# Reshaping a minibinder against a phage phiMR25 tail protein

The target is a putative tail protein from Staphylococcus phage phiMR25.

Target sequence: ANMKNSNDRIILFRKAGEKVDATKMLFLTEYGLSHEADTDTEDTMDGSYNTGGSVESTMSGTAKMFYGDDFADEIEDAVVDRVLYEAWEVESRIPGKNGDATKFKAKYFQGFHNKFELKAEANGIDEYEYEYGVNGRFQRGFATLPEAVTKKLKATGYRFHDTTKADALTGEDLTAIPQPKVDSSTVTPGEV

Starting minibinder: SELFEFLKNNADKLSLEELMDYMLEMMFYAQQKGFDKLTEEEEKIIKLVAERIVKLKKEARENQ

A model of the two together, with the target as the first chain:
Amino acid sequence: ANMKNSNDRIILFRKAGEKVDATKMLFLTEYGLSHEADTDTEDTMDGSYNTGGSVESTMSGTAKMFYGDDFADEIEDAVVDRVLYEAWEVESRIPGKNGDATKFKAKYFQGFHNKFELKAEANGIDEYEYEYGVNGRFQRGFATLPEAVTKKLKATGYRFHDTTKADALTGEDLTAIPQPKVDSSTVTPGEV
Amino acid sequence: SELFEFLKNNADKLSLEELMDYMLEMMFYAQQKGFDKLTEEEEKIIKLVAERIVKLKKEARENQ
Repeated sequence: ANMKNSNDRIILFRKAGEKVDATKMLFLTEYGLSHEADTDTEDTMDGSYNTGGSVESTMSGTAKMFYGDDFADEIEDAVVDRVLYEAWEVESRIPGKNGDATKFKAKYFQGFHNKFELKAEANGIDEYEYEYGVNGRFQRGFATLPEAVTKKLKATGYRFHDTTKADALTGEDLTAIPQPKVDSSTVTPGEV
Repeated sequence: SELFEFLKNNADKLSLEELMDYMLEMMFYAQQKGFDKLTEEEEKIIKLVAERIVKLKKEARENQ
């Protein structure tokens, strides 16, 4: 579906038991969520049946890191020390409605980091893979993005713009972006 | 970009805290551009800053 190609999913973690804001996983380059059921077979007089089984859910991904990246160290430690973590997958472009209008569509998880795999690279930007094993069944809901996450998004040079014409990239924000040097390039803001 | 040119010329004059902040800015820039689309010059400057950060962290430990 169209949402699978979006890079606006935000993954957050919080060590269970700590009364702090959740921390966004930065520089995520790949993300996946997998739900796999066991397939058991039982023989009967009429043949074999699939009897179901338990479901295993895994959140996984790949992210870039730099020297002294404290978040990557925390994930590595969490794997080794077997620390319970809360996790969120937040779709930052899908706001809630009514009482949740300031929140975003999300999944909430409890579980353990089970893999940290470092790939050192010559260009000075290392990469790691992670896997997070989900306990039980995740919950759907709406999540508030922490202020630190919101401030970082704004500080990267431009803000999120909604798809509606009232929030189009126009005016001073548009003119601050370098434009290609082409003769035929003329941009007129949309009208209501 | 002006960020990368500034760091190319000034990294050896910056504190550890400043270098860490600028490293994050470069990483956010790289994320928006695409990590696989960085120029050789951009990669060199990221590495320069990273090496300076490592050097300063080692010096801080040795002075304890």

Every structure and outcome here comes from computational prediction, not from measurement.

## Mutant 1: Met23→Tyr/Gln32→Asn

Both swaps sit in the binder's helix 2. The model cannot dock the starting design reliably, so neither old residue has definite contacts.

The predicted effect is strongly positive, and this mutant becomes the reference, the design that later swaps build on and are compared with. Tyr23 lies against the target's Phe66, Tyr67 and Gly68 and hydrogen-bonds to the Tyr67 backbone. Asn32 makes no lasting contact, so the tyrosine, with both a ring and a hydroxyl to offer, seems the likelier cause.

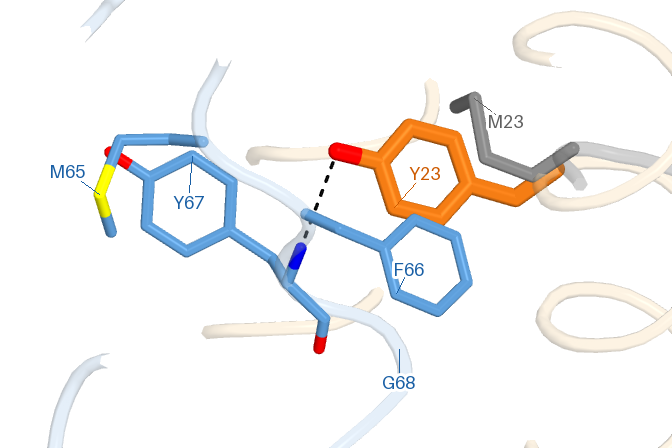
Met23→Tyr, with the old side chain in gray, the new one in orange and target Met65, Phe66, Tyr67 and Gly68 in blue. Here and below, any dashes link polar atoms that lie close in one sampled model; only those that persist from model to model count as bonds in the text.

## Mutant 2: Tyr23→Met

Methionine returns in place of the tyrosine on the target's Phe66–Gly68 loop, while binder Asn32 stays.

By the model, this mutant is far less likely to bind. It has no dependable placement, which shows that Asn32 alone is not enough and that the earlier gain needs Tyr23.

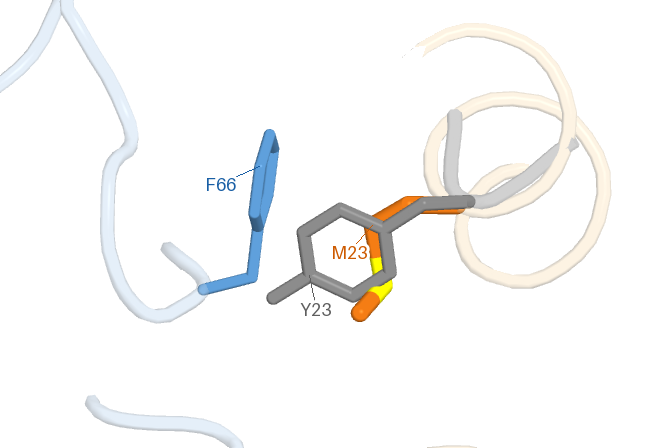
Tyr23→Met near target Phe66, with the old binder overlaid on the new pose.

## Mutant 3: Phe35→Trp

Phe35, in the binder loop after helix 2, touches target Phe27, Thr29, Lys64 and Ile125.

The swap has a positive predicted effect and joins the reference. Trp35 keeps all those partners except Thr29. The binder shifts: its Lys47 trades a salt bridge with target Asp126 for a hydrogen bond to the Ala122 backbone, and its Ala50 leaves target Tyr67. The broader ring may cover this largely nonpolar patch better.

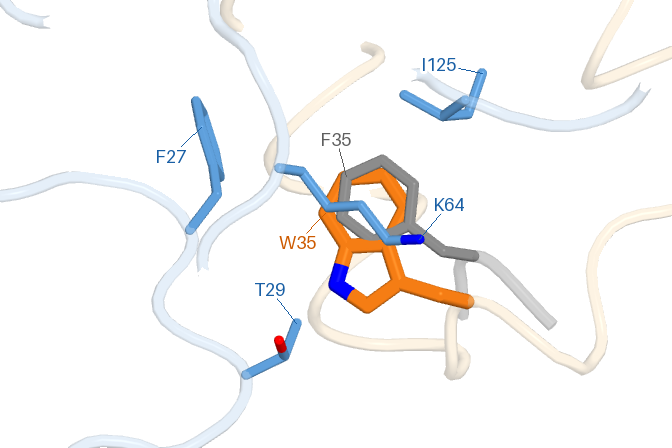
Phe35→Trp among target Phe27, Thr29, Lys64 and Ile125.

## Mutant 4: Met20→Glu

Met20, in binder helix 2, rests on target Gly68.

With glutamate there, the design is much less likely to bind in the model, and the reference keeps methionine. No clear pose emerges. The target's Gly68 is followed by Asp69 and Asp70, which plausibly repel another negative charge.

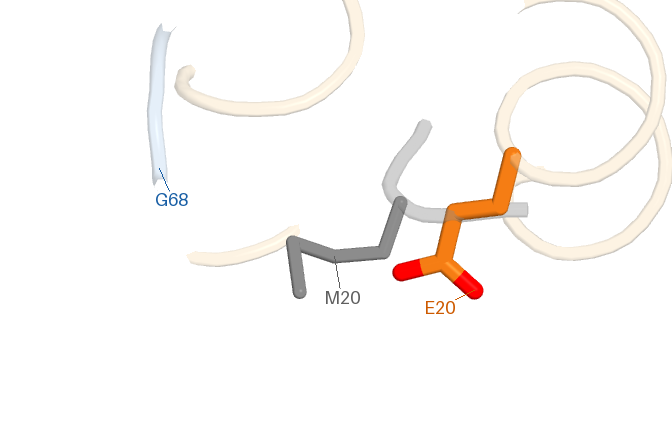
Met20→Glu beside target Gly68.

## Mutant 5: Met27→Phe

The binder's Met27, further along helix 2, nestles against two target rings, Phe27 and Phe66.

The predicted effect is strongly negative, so the swap is dropped. The model no longer settles on an interface. Flexible methionine can probably bend to fit a space that a rigid ring cannot.

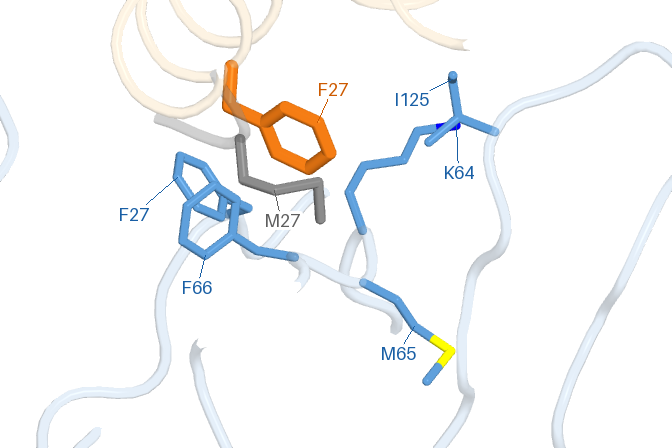
Met27→Phe with target Phe27, Lys64, Met65, Phe66 and Ile125.

## Mutant 6: Leu24→Ser/Met27→Tyr

Binder Leu24 and Met27, a helical turn apart, both touch target Phe66, and the methionine also reaches target Phe27.

The model rates this pair far less likely to bind, and the reference stands. The new contacts are too uncertain to read. Serine gives up nonpolar surface and tyrosine again puts a ring at position 27, so either could be responsible.

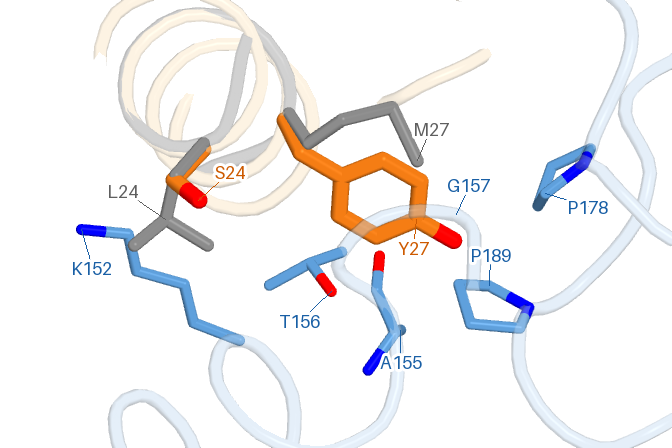
Leu24→Ser/Met27→Tyr near target Lys152, Ala155 and Thr156, with the old binder overlaid on the new pose.

## Mutant 7: Phe28→Trp

Phe28, in binder helix 2, contacts target Phe27, Lys152 and Thr156.

The predicted effect is about neutral, and the swap is not kept. In a shifted pose, Trp28 meets target Met3 and Phe27, while the binder's first residues reach target Thr188, Pro189 and Val192. New contacts near the target's chain ends may merely offset those lost.

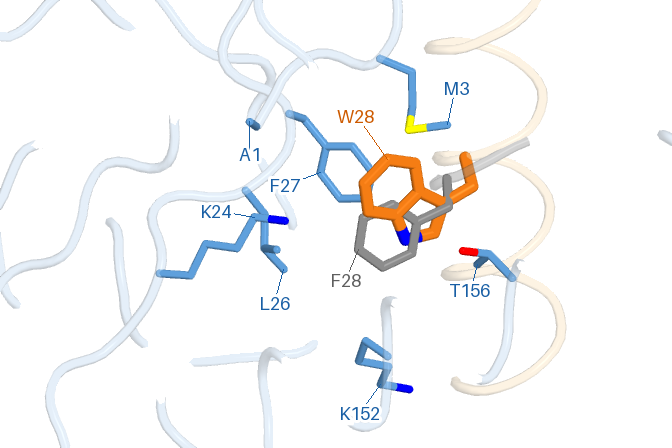
Phe28→Trp with target Met3, Phe27, Lys152 and Thr156.

## Mutant 8: Leu24→Phe/Phe28→Ile

The binder gains a ring at Leu24, which touches target Phe66, and loses one at Phe28, which touches target Phe27, Lys152 and Thr156.

Binding is about as likely as before, by the model, so the reference is unchanged. Phe24 spans target Phe27, Phe66 and Ala155, and Ile28 meets target Phe27, Ala155 and Thr156. The pose moves, and binder Glu2 forms a salt bridge with target Lys181. Both positions appear to accept other hydrophobic shapes, at least in combination.

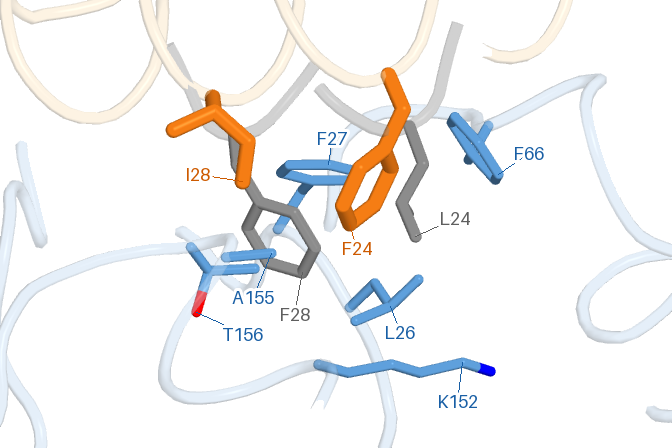
Leu24→Phe/Phe28→Ile with target Phe27, Phe66, Ala155 and Thr156.

## Mutant 9: Phe28→Tyr/Gln31→Ser

Binder Phe28 and Gln31 share target Phe27 as a partner, with Phe28 extending to target Lys152 and Thr156.

The prediction hardly moves, and neither swap is carried forward. Both new residues still touch target Phe27, which may be what matters here, and Tyr28 retains Lys152 as a partner. Binder Lys47 switches from target Ala122 back to Asp126, and binder Ala50 regains target Tyr67.

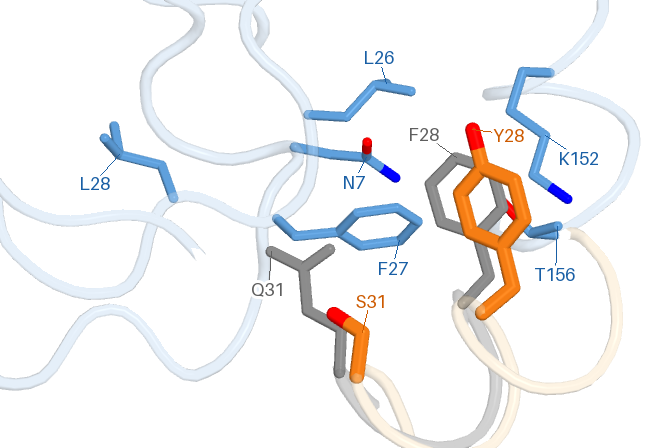
Phe28→Tyr/Gln31→Ser with target Phe27, Lys152 and Thr156.

## Mutant 10: Gln31→Val/Glu43→Leu

The binder's Gln31 leans on target Phe27, while its Glu43, in helix 3, only grazes target Gly124 and Ile125.

Together the swaps have a large negative predicted effect and are discarded. The binder's placement becomes uncertain. Valine, branched close to the backbone, suits helices poorly, but the contacts do not reveal which swap does the harm.

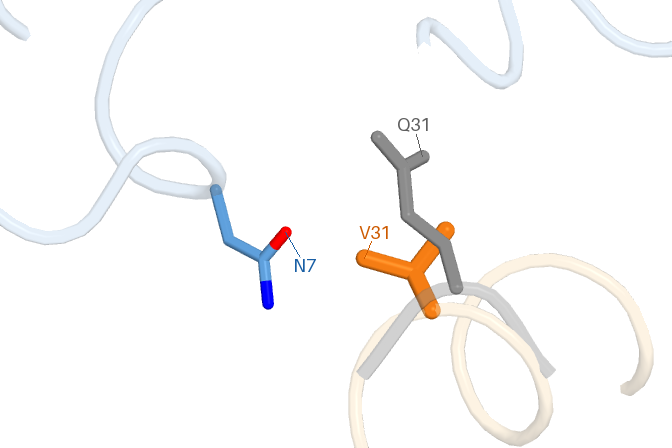
Gln31→Val near target Asn7, with the old binder overlaid on the new pose.

## Mutant 11: Tyr23→Trp/Asn32→Ser

Binder Tyr23 holds the target's Phe66–Gly68 loop through packing and a hydrogen bond, whereas Asn32 just brushes target Thr156.

This mutant is far less likely to bind, according to the model, and is set aside. It yields no trustworthy pose. Tryptophan is the likelier culprit, being bulkier and lacking the hydroxyl, though the serine is not tested separately.

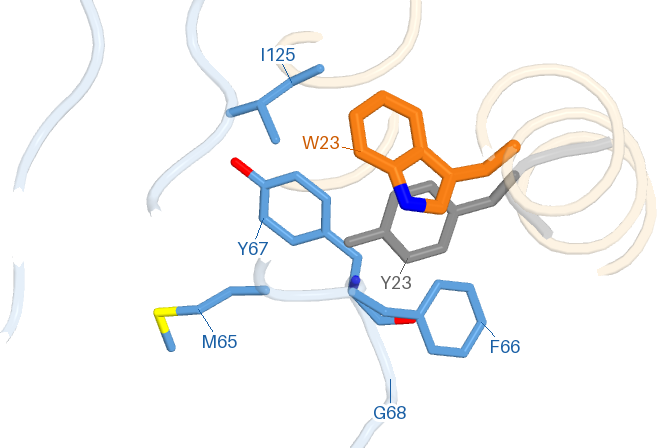
Tyr23→Trp with target Phe66, Tyr67, Gly68 and Ile125.

## Mutant 12: Gln31→Phe/Trp35→Phe

Binder Gln31 and Trp35 both touch target Phe27, and the tryptophan also covers target Lys64 and Ile125.

The net predicted effect is negligible, leaving the reference in place. In a shifted pose, Phe31 contacts target Asn5, Phe27 and Leu28, and Phe35 contacts target Asn2, Lys64 and Ile125. Binder Glu2 also reaches the target's C-terminus. The added ring at 31 may compensate for the smaller one at 35.

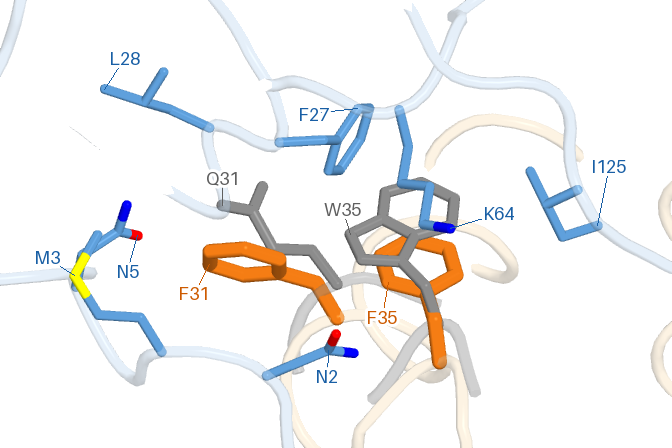
Gln31→Phe/Trp35→Phe with target Asn2, Asn5, Phe27, Leu28, Lys64 and Ile125.

## Mutant 13: Leu24→Thr/Met27→Tyr

These swaps replace the binder's Leu24, on target Phe66, and its Met27, on target Phe27 and Phe66.

Predicted binding becomes far less likely, and both are rejected. No convincing interface remains. Every mutant with a ring at position 27 has fared this way, suggesting a poor fit there, although a polar residue at 24 may contribute.

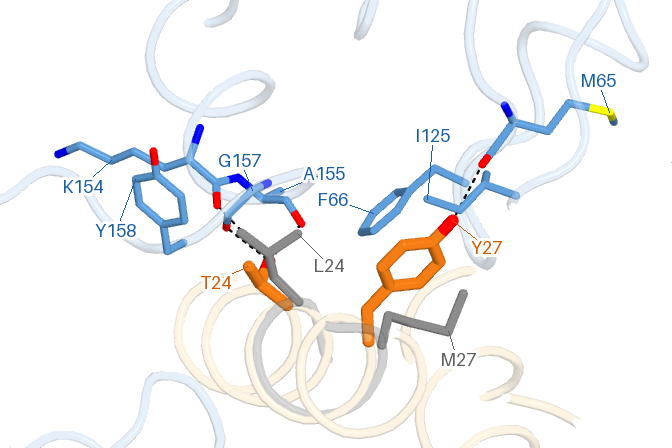
Leu24→Thr/Met27→Tyr near target Phe66, Ile125 and Ala155, with the old binder overlaid on the new pose.

## Mutant 14: Trp35→Glu/Lys47→Leu

Binder Trp35 sits on target Phe27, Lys64 and Ile125. Lys47, in binder helix 3, hydrogen-bonds to the target backbone at Glu121, Ala122 and Gly124.

The predicted effect is sharply negative, so the reference keeps both residues. The model cannot place this mutant with confidence. Either loss could explain it, since glutamate offers no broad nonpolar face and leucine's side chain cannot donate hydrogen bonds.

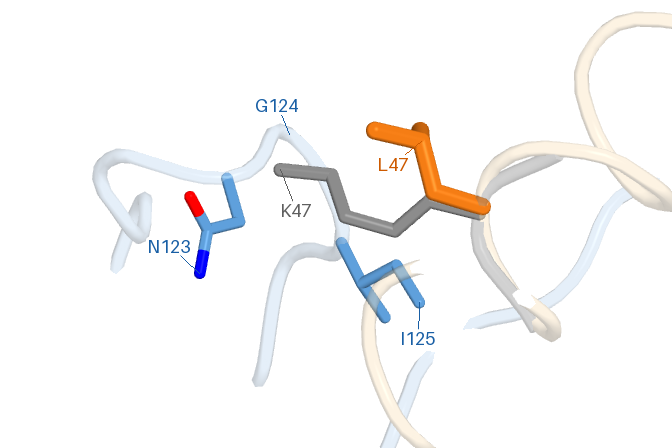
Lys47→Leu near target Asn123, Gly124 and Ile125, with the old binder overlaid on the new pose.

## Mutant 15: Tyr23→Leu

Leucine replaces the binder tyrosine that touches target Phe66, Tyr67 and Gly68 and bonds to the Tyr67 backbone.

The model finds binding much less likely, and Tyr23 stays. Leu23 still meets target Phe66 and Tyr67 but loses Gly68 and the hydrogen bond. As the binder shifts, its Met20 leaves target Gly68 and its Trp35 leaves target Phe27. Hydrophobic contact alone seems insufficient at position 23.

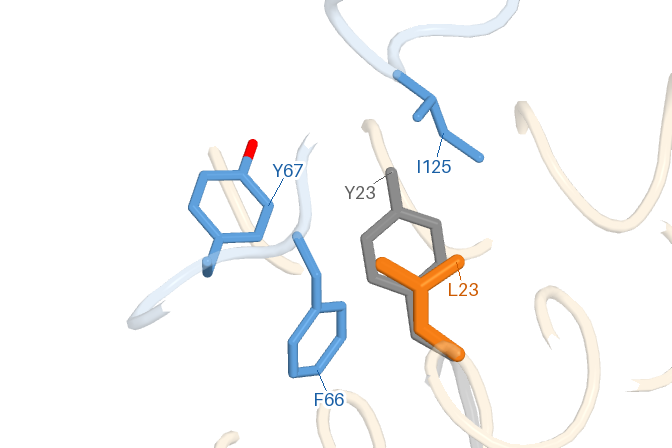
Tyr23→Leu near target Phe66, Tyr67 and Ile125, with the old binder overlaid on the new pose.

## Mutant 16: Glu5→Asp/Met20→Lys

Glu5, in binder helix 1, has no consistent target partner, and binder Met20 rests on target Gly68.

The predicted effect is positive, making this the new reference. Asp5 stays off the interface, and Lys20 keeps the Gly68 contact. The pose adjusts so that binder Lys57 bonds to the target's Asp69 backbone, binder Ala50 meets target Tyr67, and binder Lys47 exchanges target Ala122 for the Asp126 salt bridge. A positive charge probably suits the acidic loop, consistent with glutamate's result at 20, but neither swap is tested alone.

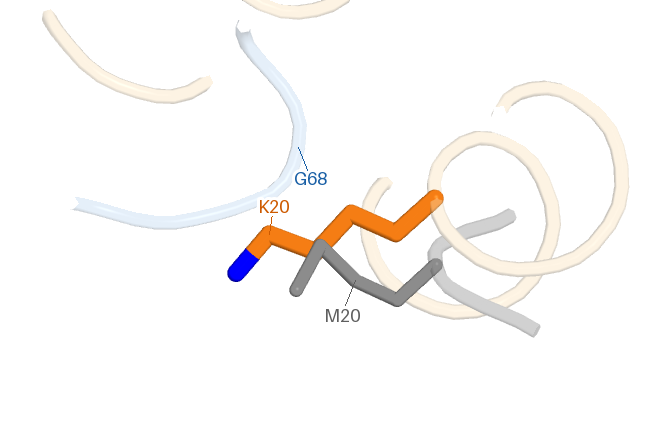
Met20→Lys beside target Gly68.

## Mutant 17: Trp35→Phe

Phenylalanine returns to the binder loop, where Trp35 touches target Phe27, Lys64 and Ile125.

The predicted effect is probably negative, so tryptophan is retained. Phe35 has the same partners, but binder Lys47 loses its salt bridge with target Asp126, while contacts appear at target Pro180 and Val182. The smaller ring may fill the patch less well, though its contacts do not show this.

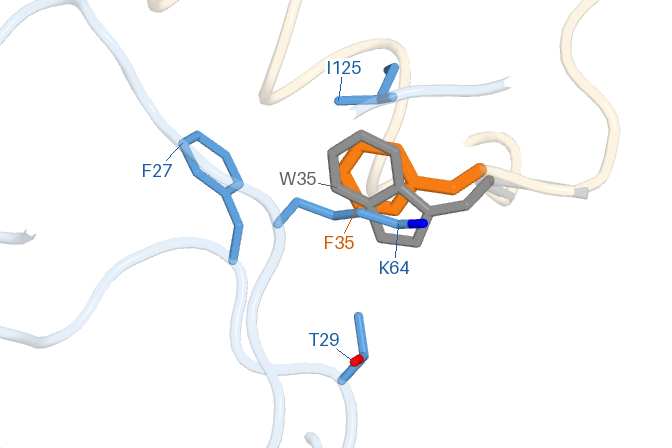
Trp35→Phe among target Phe27, Thr29, Lys64 and Ile125.

## The final design

Mutant 16 is the best overall. It carries Glu5→Asp/Met20→Lys/Met23→Tyr/Gln32→Asn/Phe35→Trp, has a confidently predicted interface and, by the model, is far more likely to bind than the start.

Final sequence: SELFDFLKNNADKLSLEELKDYYLEMMFYAQNKGWDKLTEEEEKIIKLVAERIVKLKKEARENQ

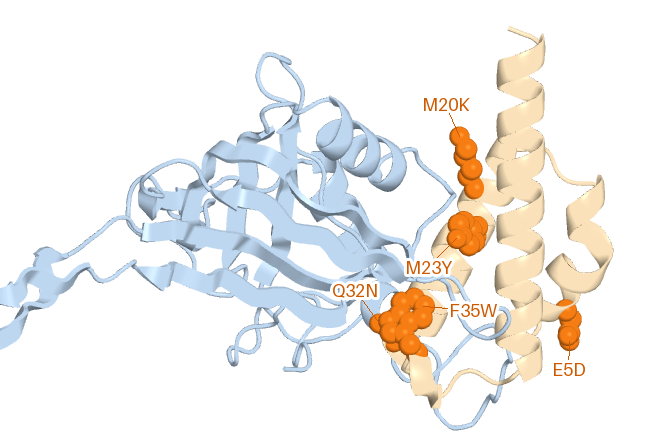
The final complex, with the target in pale blue, the binder in pale orange and side chains that differ from the start as orange spheres.

## What this target wants from a binder

The predictions favor tyrosine at binder position 23, lying along the target's Phe66–Gly68 loop and bonding to its backbone. Around target Phe27 and Phe66, they favor flexible methionine at binder position 27 and a hydrophobic residue at 24. Tryptophan is preferred at 35, covering target Phe27, Lys64 and Ile125. Binder positions 28 and 31 tolerate several side chains without clear gain.

Positive charge appears to suit the acidic rim of this patch. Binder Lys20 sits by target Gly68, while Lys47 and Lys57 bond to the target backbone and pair with its Asp126 and Asp70, respectively. Nonpolar residues on helix 3 complete the modelled interface, with Ile46 on target Ile125, and Ala50 and Val54 on target Tyr67.

The predictions argue against glutamate at binder position 20, replacing Tyr23, and a ring at 27. Small polar residues at 24, Gln31→Val/Glu43→Leu and Trp35→Glu/Lys47→Leu also look unfavorable, although that evidence comes only from paired swaps.